# Mutating a minibinder against an O-methyltransferase

An arginine on one helix of the target, an O-methyltransferase, meets both a loop and a strand of this 64-residue minibinder. All structures and binding outcomes here are computed predictions, and none has been measured in an experiment.

Target sequence: MEHSFSDVDAYFSEKLVGSDPLFDKLLQNNAKHGLPPHDVSPSQGKFLYLLAKIKGAKRILEIGTLGGYSTLWFAKALEPGGEIISLEFDPKHAAVAKENLMMANVSEQVTILIGAAAENLDRLAASETVPFDLIFIDADKENNSVYLEYALKLAKPGTIIIGDNVVRDGAVLDANSSDGRVIGVRSFIDDLAAHPELSSTAIETVGVKGYDGFTISIVEF

Starting binder: MTQEELEALALVKFNELVKRGLFTDEGVLMLAFTIKDDDGRDRLVVIEVDYDTGDVDIEVSPPN

The predicted pose of the binder on its target:
């Protein structure tokens, strides 16, 4: 009897993540409002939670809110008094995410900046804001290099930077791709490799969300 | 709580967020956050500030 990657992922998710009505209601609400189903898997969401817990994160920057699925995982992981700044381009997505976070009683921990992420990142970088402990890059892949440059300005030694969706079904290997998302991810990987203050690696993932992967970096300096 | 009182609470929270490092010196800033009304219930706030015109638009949700 052969088992797919999705079957194994579902088994681990059932045993280790379990069922939580708040996350189920969040995903149902996202679907009801027509949000695209681009949320991380339950196992990936729990992994982000565990990273934030291991870091003892008090300030998290999220680039790409969508309906707030990963945002909810981060909110549950925050140290007391911690906060999340989440960036979302689409006001309709932001409103759905806020509804979900209110239903989960974590909305006070989260501020959503609505509009173009680069504009809001520029506002944050120009301020005297406290650096972030964890930065999650999970928006339009074409702009990943721009988001990384801002992340470095908003980081401190020990900051964790995560870049999602970097495998592109294997297309990340194609140096001649005309797909802006592939080009953007390739540029992002080159930037991670070139920055001397970053120690980075990539992990491929398989499961209910198919073949993908993410990078994880720590700011050394 | 009146709408005017809710908007005043929203402005206080907005100003606190701006002071803490979420600021802009130009353009349009749009934020979504929550406040607690006098019954302790969460209210969703969406505020848009146009720093070029001085216009402020505040929406506060009904309670859950």
């Amino acid at each position: 009897m052969e088992h797919s990657f999705s079957d194994v992922d579902a088994y681990f998710s059932e045993k280790l993540v379990g069922s939580d009505p708040l996350f189920d209601k969040l995903l149902q609400n996202n679907a009801k409002h027509g949000l695209p189903p681009h949320d991380v898997s339950p196992s990936q969401g729990k992994f982000l939670y565990l990273l934030a817990k291991i870091k003892g994160a008090k300030r998290i920057l999220e680039i790409g809110t969508l309906g707030g699925y990963s945002t909810l995982w981060f909110a549950k992981a925050l140290e007391p008094g911690g906060e999340i700044i989440s960036l979302e381009f689409d006001p309709k997505h932001a409103a759905v995410a806020k509804e979900n976070l209110m239903m989960a009683n974590v909305s006070e921990q989260v501020t959503i900046l609505i509009g173009a992420a680069a504009e809001n990142l520029d506002r944050l970088a120009a301020s005297e804001t406290v650096p972030f402990d964890l930065i999650f890059i999970d928006a339009d892949k074409e702009n990943n290099s721009v988001y990384l440059e801002y992340a470095l300005k908003l980081a401190k030694p020990g900051t964790i930077i995560i870049g999602d969706n970097v495998v592109r079904d294997g297309a990340v290997l194609d140096a001649n791709s005309s797909d802006g998302r592939v080009i953007g991810v390739r540029s992002f990987i080159d930037d991670l490799a070139a920055h001397p203050e970053l120690s980075s690696t990539a992990i491929e993932t398989v499961g209910v969300k198919g073949y993908d992967g993410f990078t994880i970096s720590i700011v050394e300096f | 709580m009146t709408q005017e009182e809710l908007e005043a609470l929203a402005l206080v929270k907005f100003n606190e967020l701006v002071k803490r490092g979420l600021f802009t010196d130009e353009g349009v800033l749009m934020l979504a956050f929550t406040i607690k009304d006098d019954d302790g219930r969460d209210r969703l706030v969406v505020i848009e500030v146009d720093y070029d015109t001085g216009d402020v638009d505040i929406e506060v949700s009904p309670p859950n």

That arginine is the target's R123. Nearby, the binder's first strand pairs with a target strand, with backbone hydrogen bonds from binder M30 to target I114 and from binder A32 to target I112. Each round mutates the parent, meaning the best design so far.

## The loop and the first strand

How does F23R, in the loop after the binder's first helix, affect the favourability of binding?

Predicted favourability goes up, and this variant becomes the parent. Phenylalanine only grazes target R123 and S127, and arginine grazes just R123. Elsewhere, the backbone of binder R20 gains a hydrogen bond to target T129, while binder L22 leaves target I85. The contacts at position 23 do not explain the gain.

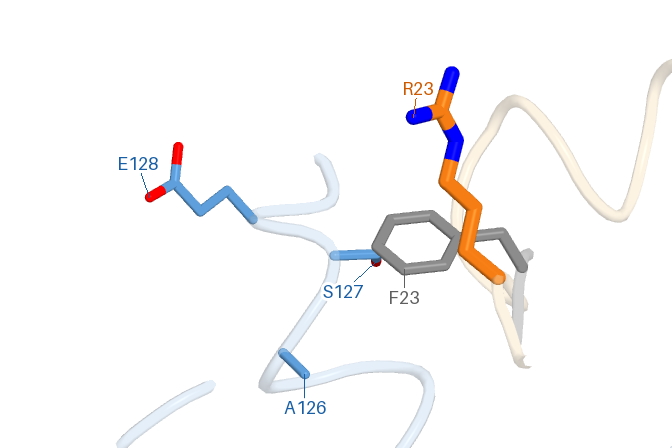
F23R near target A126, S127 and E128, with the old side chain in gray, the new one in orange and target residues in blue. Dashes in these pictures mark polar contacts in a single prediction; only those that persist from model to model count as bonds in the text.

Does L31Y, in the first strand, make the binder bind better?

No, predicted binding is far worse, and L31 stays. Leucine rests against target L113, between the binder residues that pair with the target strand. The tyrosine variant cannot be placed reliably, so its contacts are unknown. A larger ring with a polar tip may fit this hydrophobic spot poorly.

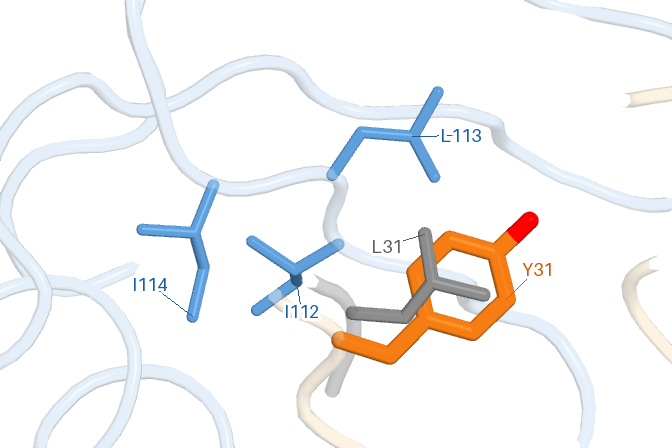
L31Y beside target I112, L113 and I114.

Suppose F33N is introduced further along that strand. What happens to binding?

Predicted binding stays about the same, so the parent is kept. Phenylalanine brushes target K98, V110 and T111, whereas asparagine forms a hydrogen bond to T111. Binder R23 also gains a salt bridge to target D122 and hydrogen bonds to target R123. Extra polar contacts need not pay, perhaps because they replace bonds to water.

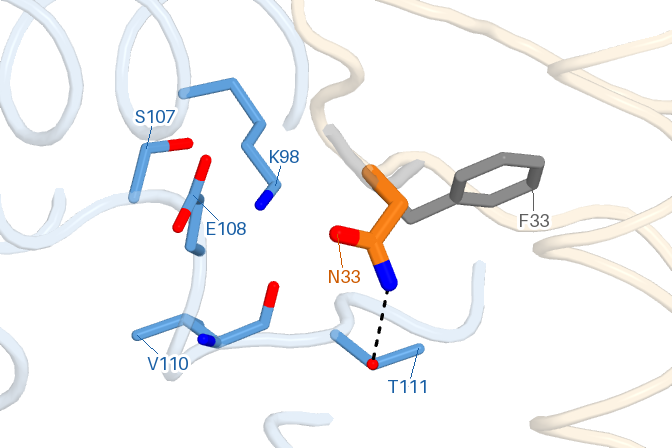
F33N with target K98, S107, E108, V110 and T111.

How is the favourability of binding affected by A32V, in the paired stretch of the strand?

It drops sharply in the prediction, and A32 stays. Valine keeps alanine's backbone bond to target I112 and its contact with K98, and also reaches I114. However, binder M30 loses target P91, and binder T34 gives up its hold on target S107 for packing against K98 and M102. The added bulk probably shifts the neighbouring residues out of position.

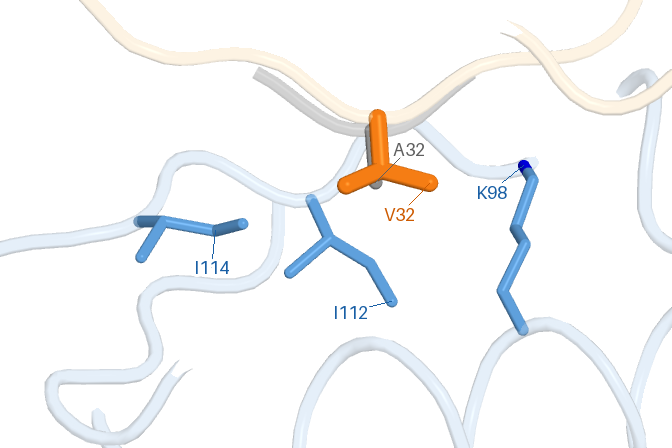
A32V among target K98, I112 and I114.

Does M30P, in the same strand, improve binding?

No, binding is predicted to be much weaker, and the mutation is dropped. Methionine lies against target P91 and I114 and bonds to the I114 backbone. With proline, no dependable bound arrangement emerges. Proline lacks a backbone amide hydrogen and restricts the chain's shape, so it probably disrupts the strand pairing.

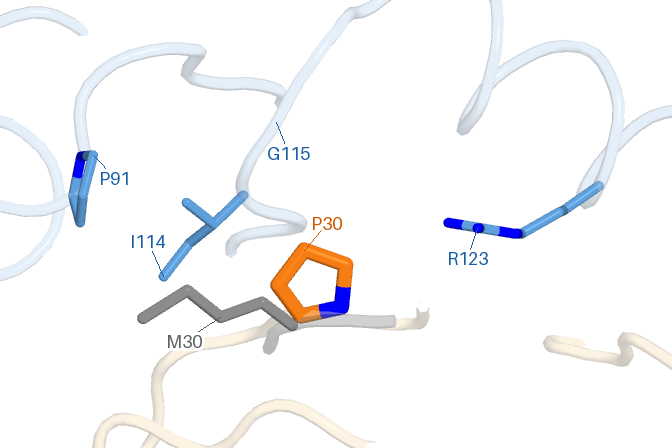
M30P with target P91, I114, G115 and R123.

## The helix, the loop and their neighbours

What happens to binding if L17M is made in the binder's first helix?

Predicted binding decreases, and the parent stands. Leucine scarcely reaches target T111, while methionine settles against it. The closer contact does not explain the loss, though ordering such a flexible side chain may carry a cost.

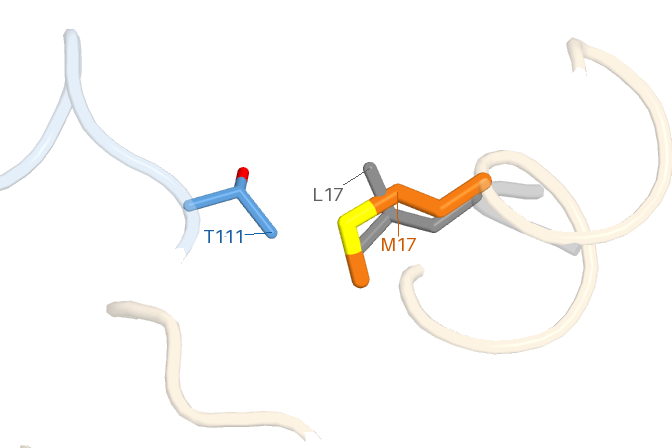
L17M next to target T111.

How does L17I, at the same position, affect the favourability of binding?

Computed favourability rises greatly, and I17 joins R23 in the parent. Isoleucine also closes the gap to target T111. Binder L22 now contacts target R123, and binder R23 gains a salt bridge to target D122 and a bond between its backbone and that of R123. Since methionine reaches T111 too, shape may matter more than contact alone, with the stiffer, branched isoleucine seating the helix and loop better.

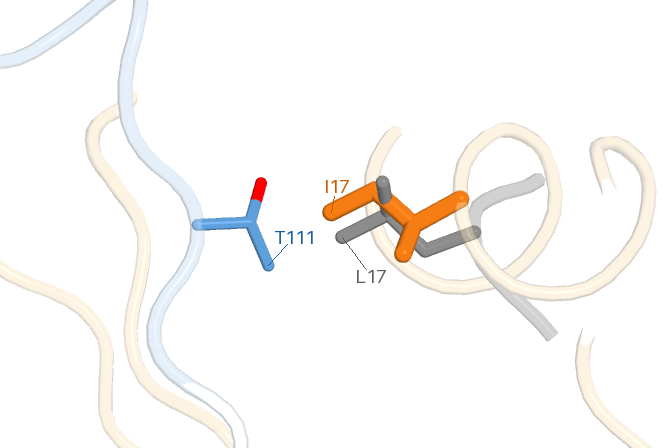
L17I next to target T111.

Does L22W, in the loop, make the binder bind better?

No, predicted binding is worse, so L22 remains. Leucine nestles among target L113, R123 and L124. Tryptophan keeps L113 and L124 but trades R123 for I85, and binder R20 loses its backbone bond to target T129. The large ring may push the loop from its preferred position.

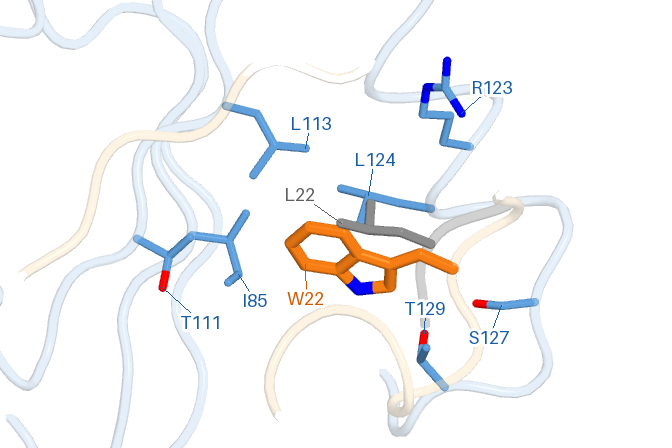
L22W with target residues including I85, L113, R123, L124 and T129.

Suppose G21K in the loop is combined with M30L and F33S in the first strand. What happens to binding?

Predicted binding decreases steeply, and none of the three is kept. K21 retains glycine's backbone bond to target S127, adding a salt bridge to E83 and contact with I85. Binder L30 preserves methionine's contacts with target I114, and binder S33 remains as peripheral as phenylalanine.

Binder T24 gains a hold on target R123, but binder R23 loses its D122 salt bridge and a hydrogen bond to R123, and binder R20 loses its bond to T129. The loop may need glycine's flexibility, but this round cannot single out a mutation.

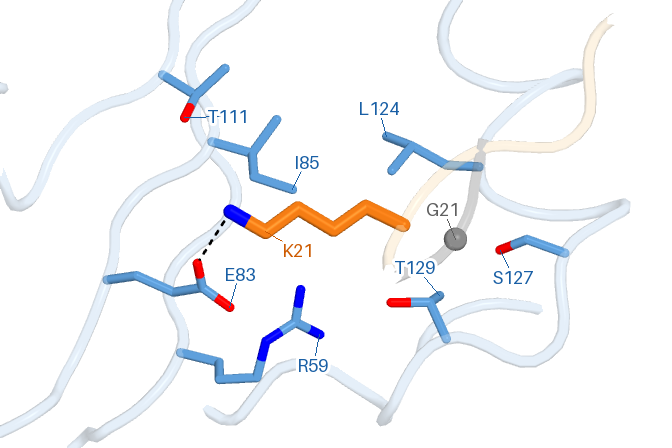
G21K with target residues including E83, I85, S127 and T129.

How is the favourability of binding affected by E26R, a charge reversal in the loop?

It is essentially unaffected in the prediction, and E26 stays. Both residues bond to target R123 through their backbone, which may be why the side chain matters little.

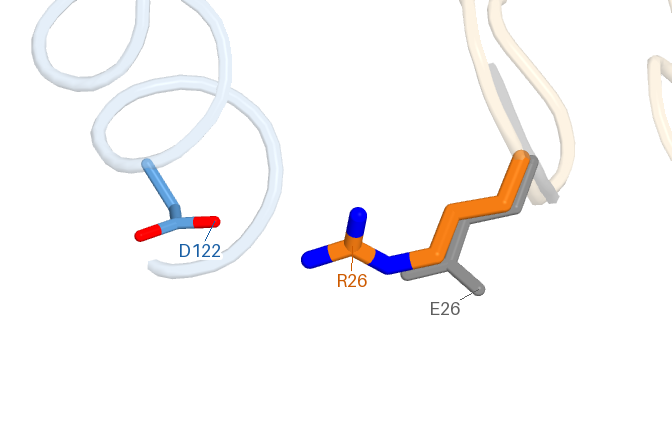
E26R near target D122.

## Across the two strands

Do F33Y in the first strand and D42L and V46I in the second together improve binding?

Yes, predicted binding goes up, and all three enter the parent. Binder D42 holds a negative charge close to target E108, whereas leucine rests against that glutamate without repulsion. Binder Y33 skims target K98 and V110 but no longer T111, and binder I46 adds a faint contact with target A95 to valine's with I114. Binder L44 loses target M102. Relief of the charge clash is a plausible cause, but no variant tests D42L alone.

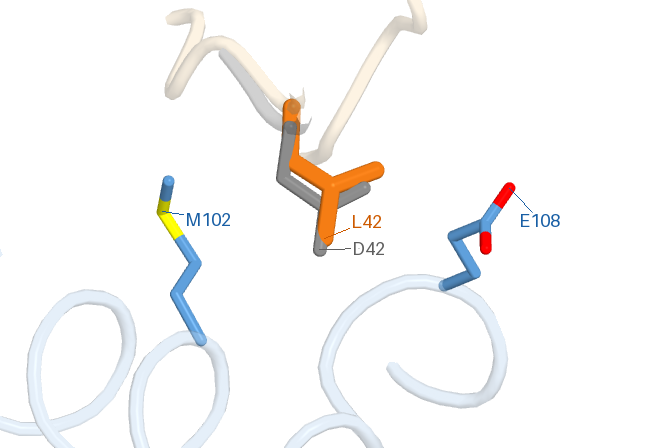
D42L with target M102 and E108.

What happens to binding with R20N in the helix, R23Y in the loop and A32I in the first strand?

Modelled binding falls a long way, and the parent is unchanged. N20 loses the salt bridge to target E83 and only brushes T129. Y23 lies against target A126 and S127, giving up arginine's bonds to D122 and R123. I32 keeps the backbone bond to target I112 while pressing on A94, A95, K98 and I114.

Binder E26 also loses its bond to R123, although binder T24 and L44 gain packing. Lost salt bridges and crowding at position 32 could both contribute.

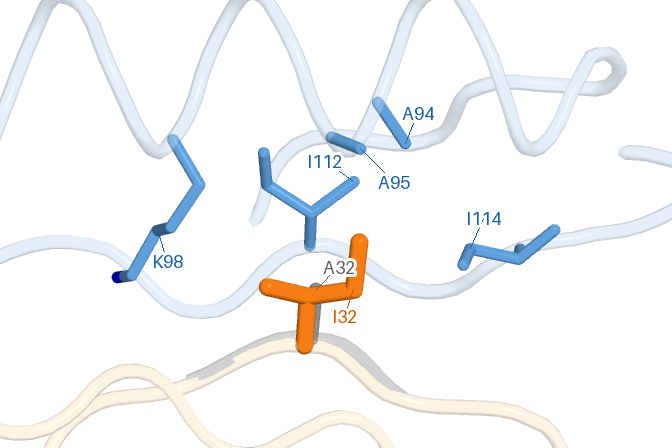
A32I among target A94, A95, K98, I112 and I114.

How does R43W, in the second strand, affect the favourability of binding?

Predicted favourability hardly moves, and R43 stays. Either side chain makes only glancing contact with target M102. In the binder's tail, P63 gains contact with M102 and N64 bonds to target E99, with no evident benefit.

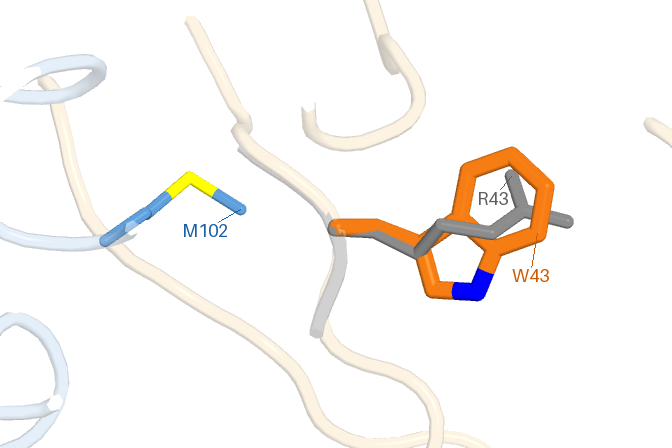
R43W near target M102.

Do L29D and A32L in the first strand, with L44H in the second, make the binder bind better?

No, predicted binding is far worse, and all three are discarded. In the parent, L29 leans on target R123, A32 pairs with target I112, and L44 lies against target K98. The variant has no trustworthy placement, so its contacts cannot be read. It makes hydrophobic positions more polar and enlarges position 32, and these effects cannot be separated.

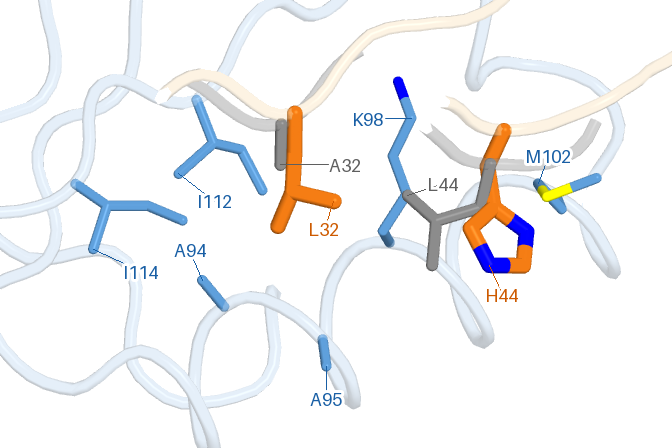
A32L and L44H with target A94, A95, K98, M102, I112 and I114.

Suppose A32H is introduced alone. What happens to binding?

Binding is predicted to decrease greatly, and alanine is retained. Histidine keeps the backbone bond to target I112 and adds contacts with A94, A95, K98 and I114. Binder L22, T34 and L42 pick up contacts, but T34 loses its hydrogen bond to target K98, and binder M30 loses target P91, as it does with A32V. Every larger residue tried at position 32 appears in a far worse variant, which suggests there is little room here.

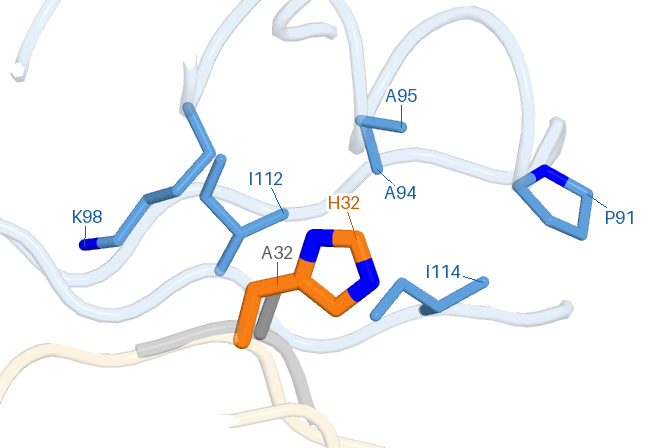
A32H among target P91, A94, A95, K98, I112 and I114.

## The whole interface

The best design carries L17I, F23R, F33Y, D42L and V46I. It is predicted to bind far better than the start, and its interface is modelled with confidence.

Final binder: MTQEELEALALVKFNEIVKRGLRTDEGVLMLAYTIKDDDGRLRLVIIEVDYDTGDVDIEVSPPN

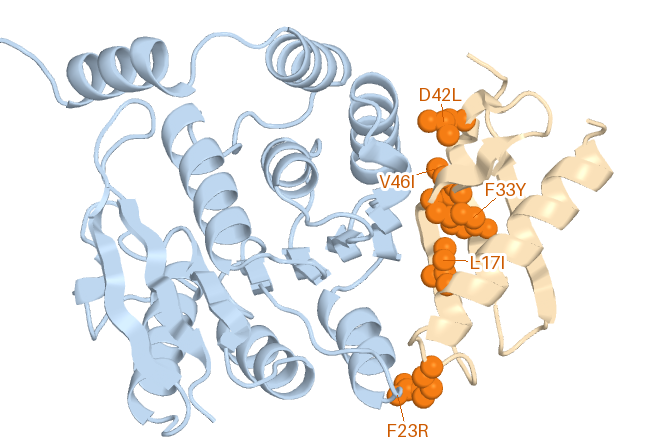
The final complex, with the target in pale blue, the binder in pale orange and side chains that differ from the start as orange spheres.

The predictions favour a binder strand that pairs with target I112 and I114 through positions 32 and 30. They favour a small alanine at 32, leucine at 31 against target L113, and a residue such as methionine at 30 that offers both packing and a free backbone amide. Bulk at 32, tyrosine at 31 and proline at 30 are best avoided.

In the binder's helix and loop, they favour isoleucine over leucine or methionine at 17, leucine over tryptophan at 22, and arginine at 23, facing target D122 and R123. The best design also keeps G21 and the salt bridge from R20 to target E83, though these are changed only in combinations. On similarly combined evidence, an uncharged residue at binder position 42 appears to suit target E108 better than an acidic one.

Binder positions 26, 33 and 43 tolerate the single mutations tried. Overall, the predictions favour side chains that fit without disturbing the paired strand or the loop around target R123, and added contacts alone are a poor guide.